# Reshaping a nanobody against MutT

The starting design was a nanobody that rested its CDR3 loop against a tryptophan and a cluster of glutamates on its target, with CDR1 alongside. The target was MutT from Rhodobacterales, an 8-oxo-dGTP pyrophosphatase of the NUDIX family. All structures and binding effects here were computed rather than measured, and may be mistaken.

Target sequence: MSLIKMKHPAFRLEGSRKRDVRTQFGALCFRVNEGRTQVLLITSRTSKRWIIPKGWPMARMTPAEAAATEAFEEGGVEGKTYNICLGLYSYTKLMGAREEDLPCAVSVFPVKVQKVHKDWPEAKERKRRWFTIKKAASLVREPELRKIIKNFDASLLKG

Starting nanobody: QVQLVESGGGLVQPGGSLRLSCAASGFTGRSFRSYAMGWFRQAPGQGLEAVAAISSSGSDTYYADSVKGRFTISRDNSKNTLYLQMNSLRAEDTAVYYCAAGKSDALGGSEYYDYWGQGTLVTVSS

The predicted pose of the binder on its target:
């Protein structure tokens, strides 16, 4: 399966009535060791699920740059960013008491990790771990994210 | 980790003024100046309302229509402190006021803020 370059679509859920789908940008952080690709997962703050780093759009940043910023803030890694969307996945963000939960769509961008920081902004709030492609796909809950991880082929990226 | 502590709340007569402060600490890696900051409030029995917000650089601000012209948000990045100057206070401004910090410069919605203070009570009453 070839790497797919996609425009980031706006989702509209007319049936939801209360909250439109909101856009986030996520980082598929990877490294290649002796021909084997590994990806970084982190735990979510509330449910402690294995997820990829992700967050909201940031002023004066491209979507890929915003994803890379979250890779550092949440996962403590830096590297080469690629302005290529690997796909989208959806999830529901829990908003707490008295606010309706928020449907989110995450556009995923690859980050080739070049530096792993021992200490990072969210180190006390999150665990991080490297996994093989197959293991990482088995650990995330979102079906579309599983497919993005399973189909990821680092050899198709320039540089 | 990041901690936000509000102060400056209290009892004030209608037409009076108060200045709220929010002291931020506990940063690792990402400094105070890189966070957008906001003030939210919650009156008894009511939902959370965005009051004012300010971008990380200080160049963009948001104000709820109900407070425009009366409240001024500001920040002092050298002191890691956010302020809300509240003038011409009205009974309907009575609420617990919360300081919030977020990584996004999208200013209006509570979903953009990752860290929250415990709140400070403002009571406007004769």
């Amino acid at each position: 399966m070839s790497l797919i370059k996609m425009k980031h679509p706006a989702f509209r859920l007319e049936g939801s009535r209360k909250r439109d789908v909101r856009t986030q940008f996520g980082a598929l952080c990877f490294r290649v060791n002796e021909g084997r690709t590994q990806v970084l997962l982190i735990t979510s703050r509330t449910s402690k699920r294995w997820i990829i780093p992700k967050g909201w759009p940031m002023a004066r940043m491209t979507p890929a740059e915003a994803a890379a910023t979250e890779a550092f803030e949440e996962g403590g890694v830096e590297g080469k960013t690629y302005n290529i969307c690997l796909g989208l996945y959806s999830y529901t963000k829990l908003m707490g008491a008295r606010e309706e939960d928020l449907p989110c769509a995450v556009s995923v961008f690859p980050v080739k990790v070049q530096k792993v920081h021992k200490d990072w902004p969210e180190a006390k709030e999150r665990k991080r771990r490297w996994f093989t492609i197959k293991k990482a796909a088995s650990l995330v809950r979102e079906p579309e994210l599983r497919k993005i991880i399973k189909n990821f082929d680092a050899s198709l990226l320039k540089g | 980790q990041v901690q936000l502590v509000e102060s400056g709340g209290g009892l004030v007569q209608p037409g009076g003024s108060l200045r709220l402060s929010c002291a931020a600490s506990g940063f690792t890696g990402r400094s105070f100046r890189s966070y957008a900051m906001g003030w939210f409030r919650q009156a008894p029995g009511q939902g959370l309302e965005a009051v004012a917000a300010i971008s990380s650089s200080g160049s963009d601000t948001y104000y709820a229509d109900s407070v425009k012209g009366r409240f001024t948000i500001s920040r002092d990045n050298s002191k890691n402190t956010l302020y809300l100057q509240m003038n011409s206070l009205r009974a309907e401004d009575t609420a617990v006021y919360y300081c919030a910090a977020g990584k996004s410069d999208a200013l209006g919605g509570s979903e953009y803020y990752d860290y929250w203070g415990q709140g400070t009570l403002v009571t406007v009453s004769s």

Numbering runs sequentially along each chain, without an antibody scheme. In CDR3, Lys103 faced the target's Glu70, Glu74 and Glu122, while Ser104, Glu111 and Tyr112 gathered around target Trp56. In CDR1, Arg30 paired with target Glu73.

## Round 1: Glu104 and Tyr110

The binder received glutamate in place of Ser104 and tyrosine in place of Ser110. Ser104 had touched target Trp56 and hydrogen-bonded to the Pro57 backbone; Ser110 had bonded to target Glu99. Predicted affinity was lower, and no reliable pose emerged. Either larger side chain may have crowded the interface.

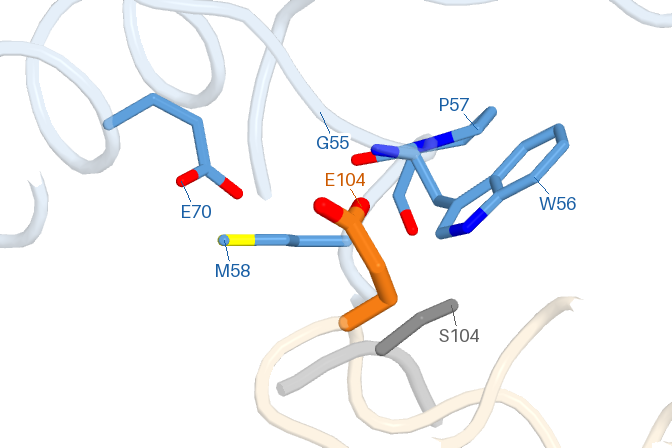
Glutamate in place of Ser104, overlaid on the earlier pose near target Trp56 and Pro57, with the old side chain gray, the new orange and the target blue. In every panel, a dashed line is a polar contact in that particular model; the text counts only contacts that most of the models share.

## Round 2: Arg103 and Phe105

Arginine went in place of Lys103, which had bridged three target glutamates, and phenylalanine in place of Asp105, which had rested on target Ala59. This was a poorer predicted binder than the start, with an uncertain placement. Since arginine preserved the charge, the bulky phenylalanine was a plausible, unproven cause.

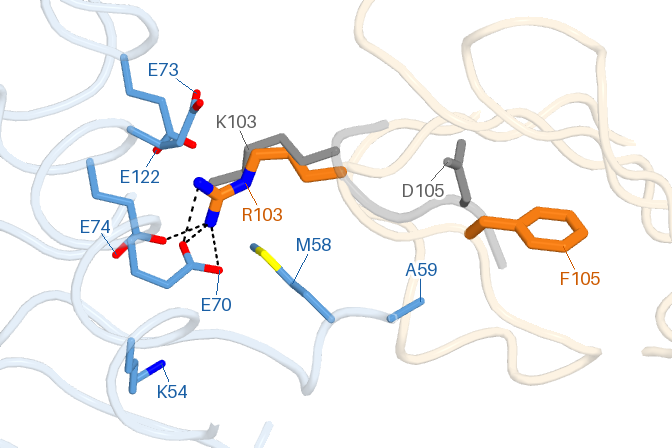
Arginine at 103 and phenylalanine at 105, with target Ala59, Glu70, Glu74 and Glu122.

## Round 3: Asp111 and Gly112

Next came aspartate in place of Glu111 and glycine in place of Tyr112. Both old residues had touched target Trp56, and Glu111 had formed salt bridges with target Arg19 and Arg22. Predicted affinity fell below that of the start. The pose was unresolved, perhaps because the shorter acid reached less well or glycine removed an aromatic contact.

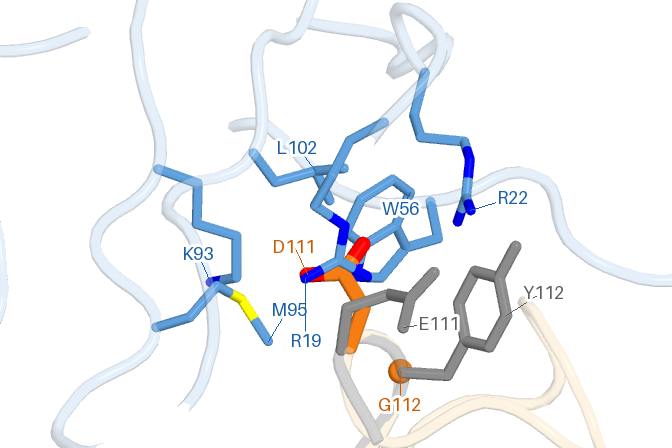
Aspartate at 111 and glycine at 112, overlaid on the earlier pose near target Arg19, Arg22 and Trp56.

## Round 4: Lys104 and Trp114

This round put lysine in place of Ser104, beside target Trp56, and tryptophan in place of Asp114, which had grazed target Arg45. The pair made a poorer predicted binder, without a dependable pose. Added bulk or the lost negative charge could have been responsible.

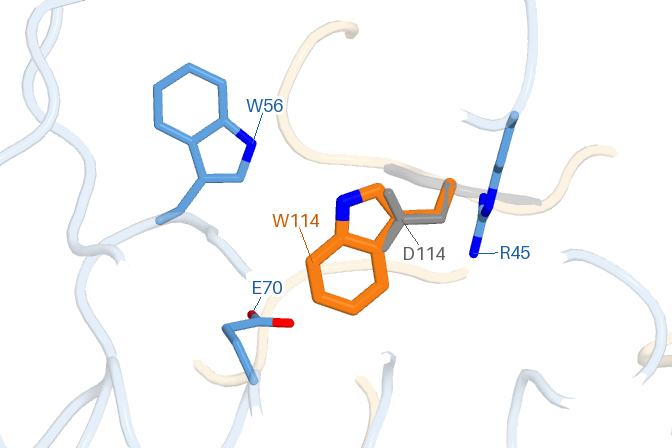
Tryptophan in place of Asp114, overlaid on the earlier pose near target Arg45, Trp56 and Glu70.

## Round 5: Tyr103 and Ile104

Tyrosine was tried in place of Lys103, amid the target's glutamates, with isoleucine in place of Ser104, against target Trp56. Predicted affinity came out lower than at the start. New contacts could not be assigned, but neutral tyrosine could not have kept the salt bridges, nor isoleucine offered serine's hydroxyl.

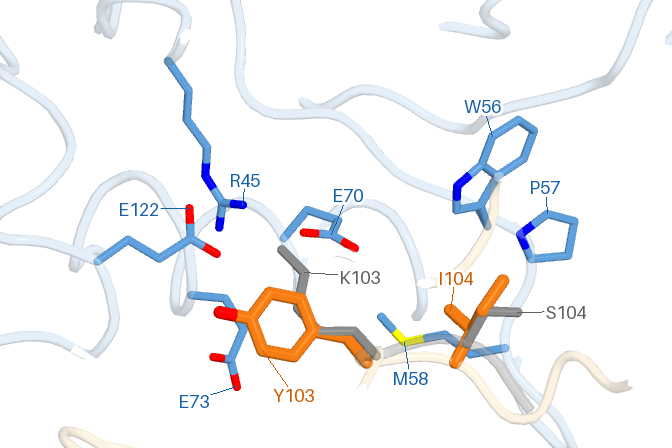
Tyrosine at 103 and isoleucine at 104, overlaid on the earlier pose near target Trp56, Glu70 and Glu122.

## Round 6: Ile111 and Glu115

The changes were isoleucine in place of Glu111, partner to target Arg19 and Arg22, and glutamate in place of Tyr115, which had hydrogen-bonded to target Glu125. The variant was a poorer predicted binder, leaving the start as the running best. Its placement was unclear; lost salt bridges or repulsion from target Glu125 may have contributed.

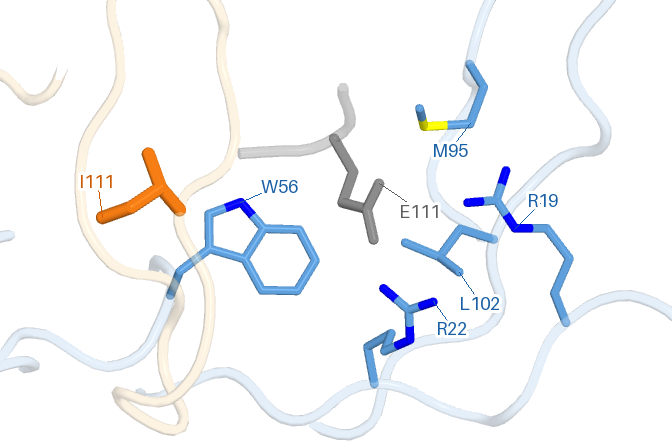
Isoleucine in place of Glu111, overlaid on the earlier pose near target Arg19, Arg22 and Leu102.

## Round 7: Arg34 and Ala105

Arginine went in place of Ser34, a CDR1 residue with no consistent target contact, and alanine in place of Asp105, against target Ala59. Predicted affinity was higher, and this became the running best.

The pose shifted. Arg34 formed a salt bridge with target Glu73, while Ala105 nestled against target Met58 and Ala59 and made a backbone-to-backbone hydrogen bond with Pro57. Extra positive charge probably suited the acidic helix, and a smaller side chain may have let the backbones approach, though neither change was tested alone.

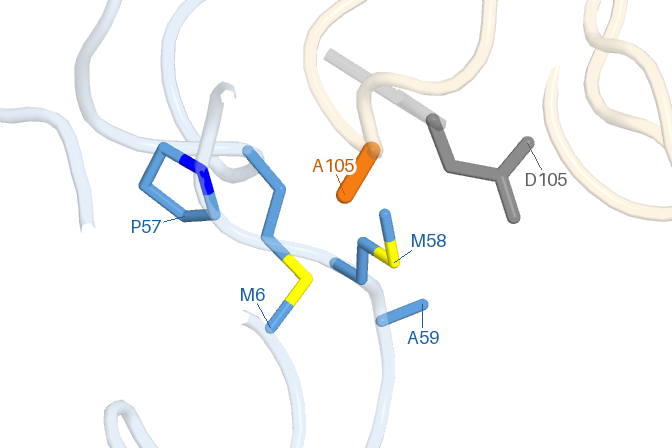
Alanine in place of Asp105 near target Pro57, Met58 and Ala59, with the old binder overlaid on the new pose.

## Round 8: Leu109 and Ile113

CDR3 took leucine in place of Gly109 and isoleucine in place of Tyr113. Neither old residue had touched the target consistently. Predicted affinity was far lower than for the running best, and no pose was trustworthy. Direct contacts did not explain this; the loop's shape may have been disturbed.

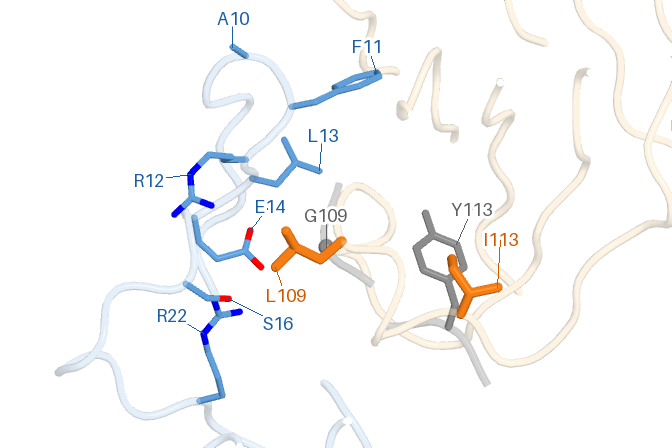
Leucine at 109 and isoleucine at 113, with target Phe11, Arg12 and Arg22.

## Round 9: Ile104

Isoleucine in place of Ser104, which still lay against target Trp56, was now tested alone. It made a far poorer predicted binder, with no clear placement. The position probably had too little room for a branched side chain, however well a hydrophobic residue might generally suit tryptophan.

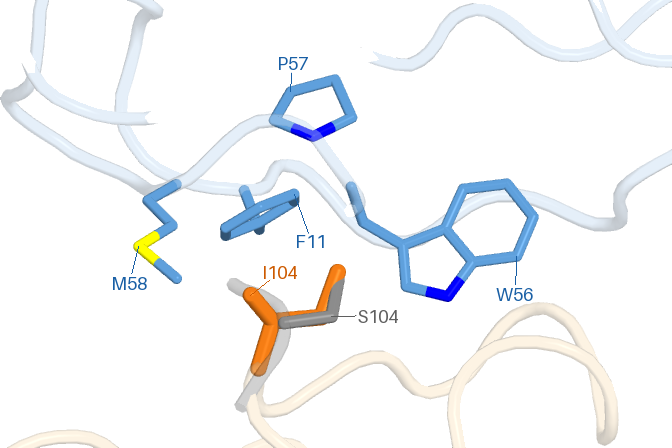
Isoleucine in place of Ser104, with target Trp56, Pro57 and Met58.

## Round 10: Glu108 and Thr113

This variant carried glutamate in place of Gly108 and threonine in place of Tyr113, both CDR3 positions without lasting target contacts. Predicted affinity dropped sharply, and the pose became uncertain. Contacts again offered no explanation, though the loop may have needed glycine's flexibility or support from the tyrosine ring.

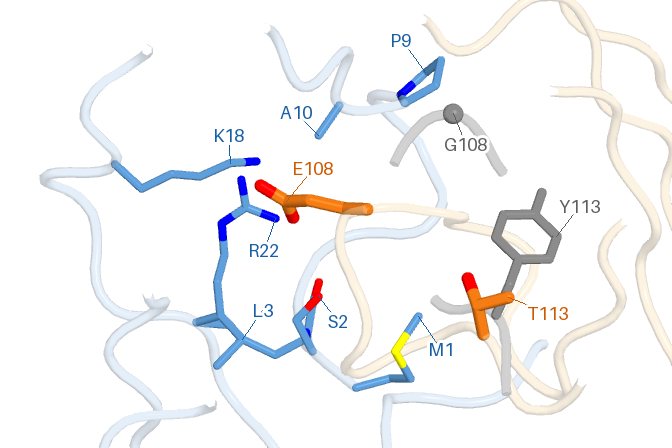
Glutamate at 108 and threonine at 113, overlaid on the earlier pose near target Lys18 and Arg22.

## Round 11: Arg111

The sole change was arginine in place of Glu111, which in the running best bridged target Lys18 and Arg22 and touched Trp56, Met95 and Leu102. The result was a far poorer predicted binder that could not be placed reliably. Reversing the charge likely turned attraction into repulsion.

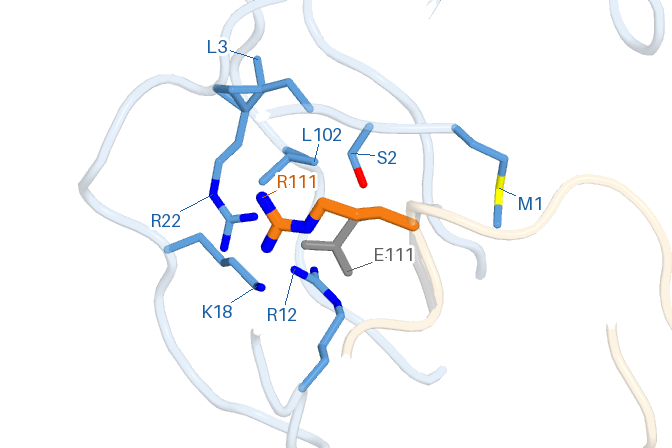
Arginine in place of Glu111, overlaid on the earlier pose near target Lys18, Arg22 and Leu102.

## Round 12: Tyr104 and Val113

Tyrosine went in place of Ser104, next to target Trp56, and valine in place of Tyr113, which had no regular target partner. Predicted affinity was much lower, with no settled pose. Crowding at 104 or altered loop support at 113 could each have accounted for it.

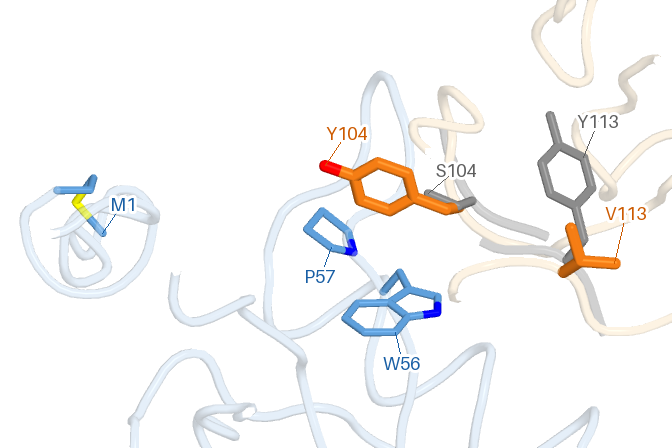
Tyrosine at 104 and valine at 113, with target Trp56 and Pro57.

## Round 13: Pro114

Proline was put in place of Asp114, which now lay against target Arg45 and formed a salt bridge with it. This gave a far poorer predicted binder whose pose was unresolved. Proline both removes the charge and restricts the backbone, so either effect might have mattered.

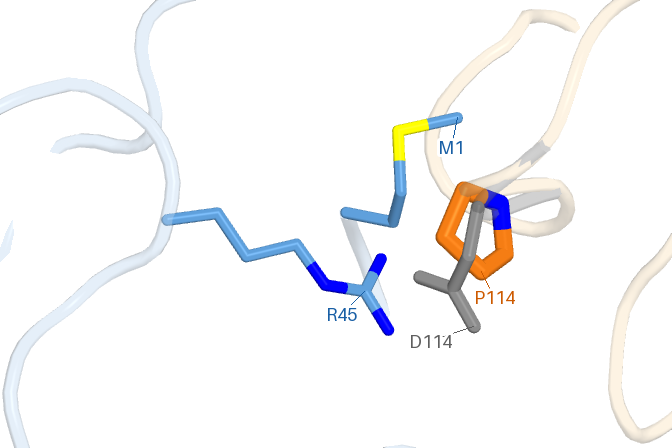
Proline in place of Asp114, overlaid on the earlier pose near target Arg45.

## Round 14: Arg103 and Phe112

Arginine in place of Lys103 was paired with phenylalanine in place of Tyr112. The lysine had touched target Met58 and bridged Glu70, Glu73, Glu74 and Glu122; the tyrosine had leaned on target Trp56. Predicted affinity rose, and both changes entered the running best.

In a shifted pose, Arg103 kept those contacts and also packed against target Glu73. Phe112 stayed on Trp56, while binder Thr28 lost its hydrogen bond to the target's Pro121 backbone. Arginine's broad charged group may have fitted the acidic cluster better, though phenylalanine could share the credit. Its different fate in round 2 suggested that the accompanying residues mattered.

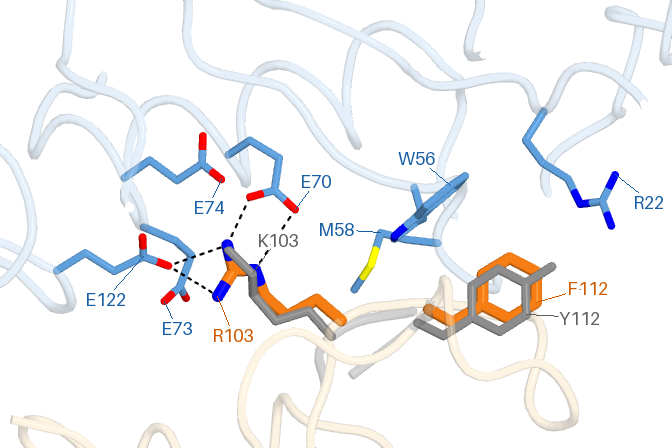
Arginine at 103 and phenylalanine at 112, with target Trp56, Met58, Glu70, Glu73, Glu74 and Glu122.

## Round 15: Ile28

CDR1 received isoleucine in place of Thr28, which by then only brushed target Trp120 and Pro121. The variant was a better predicted binder and became the running best. Ile28 made no persistent target contact, so the contacts left the gain unexplained.

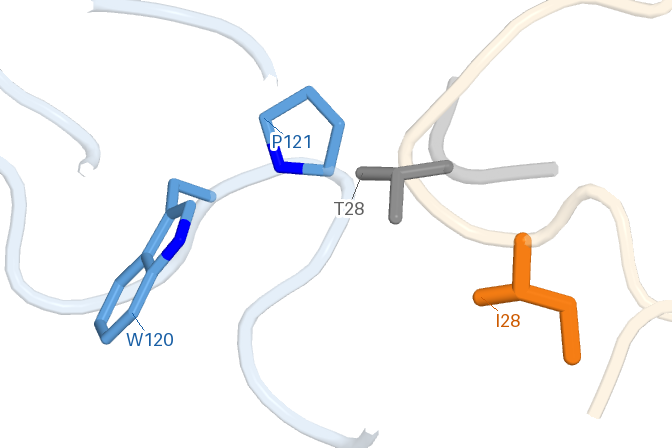
Isoleucine in place of Thr28, with target Trp120 and Pro121.

## Round 16: Arg104 and Leu112

Two binder residues touching target Trp56 changed together, with arginine in place of Ser104 and leucine in place of Phe112. Predicted affinity was far lower, and no credible pose remained. Arginine may have been too large, or leucine a poor substitute for a flat ring.

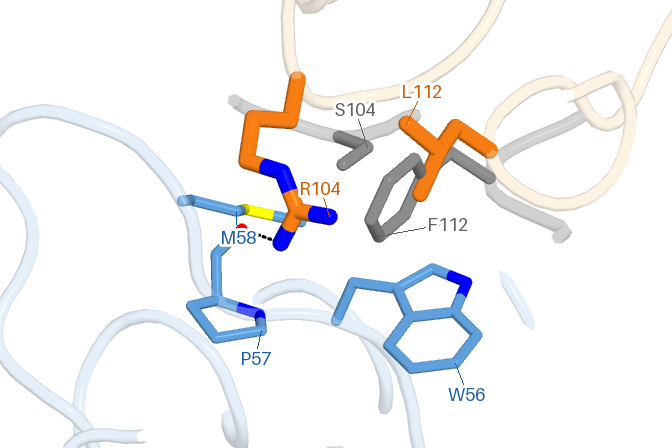
Arginine at 104 and leucine at 112, with target Trp56, Pro57 and Met58.

## Round 17: Gly31 and Tyr32

Glycine went in place of Ser31 and tyrosine in place of Phe32, CDR1 residues without stable target contacts. Predicted affinity was about the same, and the running best stayed as it was. Neither new residue engaged the target, which probably explained the indifference.

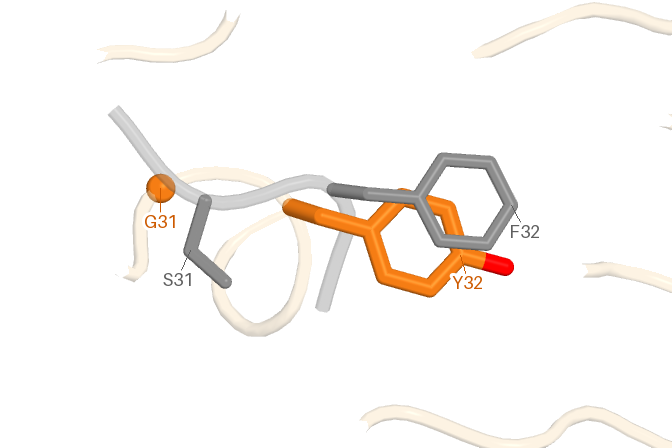
Glycine at 31 and tyrosine at 32, with no target residue close enough to draw.

## Round 18: Val29 and Ser115

The binder took valine in place of Gly29, which had skimmed target Pro121, and serine in place of Tyr115, which had packed against and hydrogen-bonded to target Arg45 and Glu125. This was a better predicted binder, and both changes were kept.

Val29 had no consistent contact, and Ser115 only grazed Arg45. Elsewhere, binder Phe27 settled against target Glu122 and Glu125, binder Arg30 gained a salt bridge with target Asp119, and binder Glu111 lost its packing on target Trp56. The benefit seemed indirect, perhaps from CDR1 fitting more closely, and could not be assigned to either change.

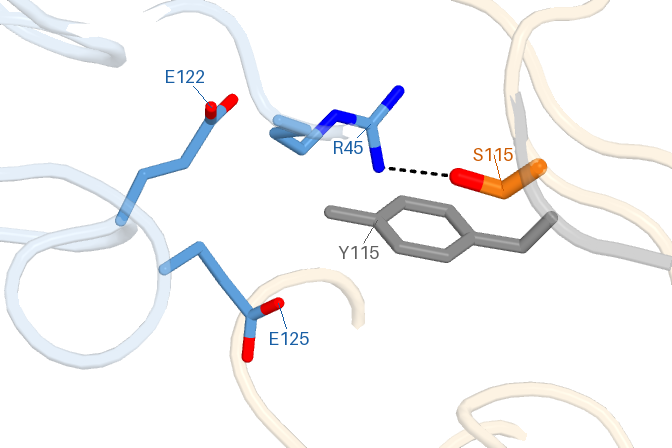
Serine in place of Tyr115, with target Arg45, Glu122 and Glu125.

## The resulting design

The round 18 design was the overall best, and a far better predicted binder than the start. It carried Ile28, Val29, Arg34, Arg103, Ala105, Phe112 and Ser115.

Final sequence: QVQLVESGGGLVQPGGSLRLSCAASGFIVRSFRRYAMGWFRQAPGQGLEAVAAISSSGSDTYYADSVKGRFTISRDNSKNTLYLQMNSLRAEDTAVYYCAAGRSAALGGSEFYDSWGQGTLVTVSS

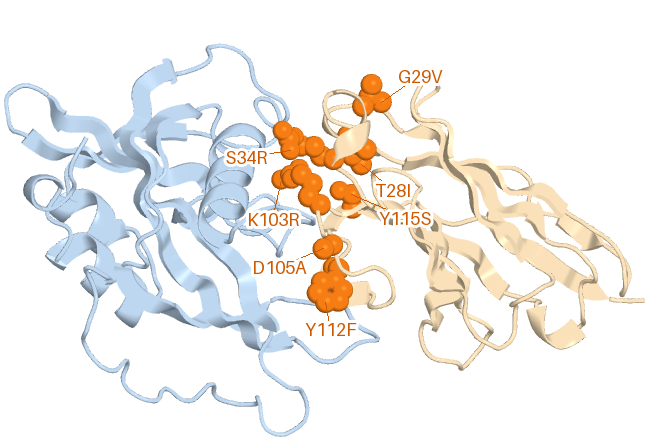
The whole final complex, with the target pale blue, the binder pale orange and side chains that differ from the start as orange spheres.

## What this target wants

The predictions favored positive charge facing the target's acids: binder Arg103 among Glu70, Glu73, Glu74 and Glu122, binder Arg34 at Glu73, and binder Arg30 at Asp119. They favored acids at binder positions 111 and 114, which finally paired with target Arg22 and Lys93, respectively. Along the target's Trp56 to Ala59 loop, they preferred a binder with serine at 104, a small residue at 105 and an aromatic ring at 112.

The clearest things to avoid, each tested alone, were isoleucine at 104, arginine at 111 and proline at 114. Every larger residue tried at 104 came with lower predicted affinity. So did replacements of binder Gly108, Gly109 and Tyr113, although only in paired changes, which argued for preserving these CDR3 residues even though they lacked steady contact with the target.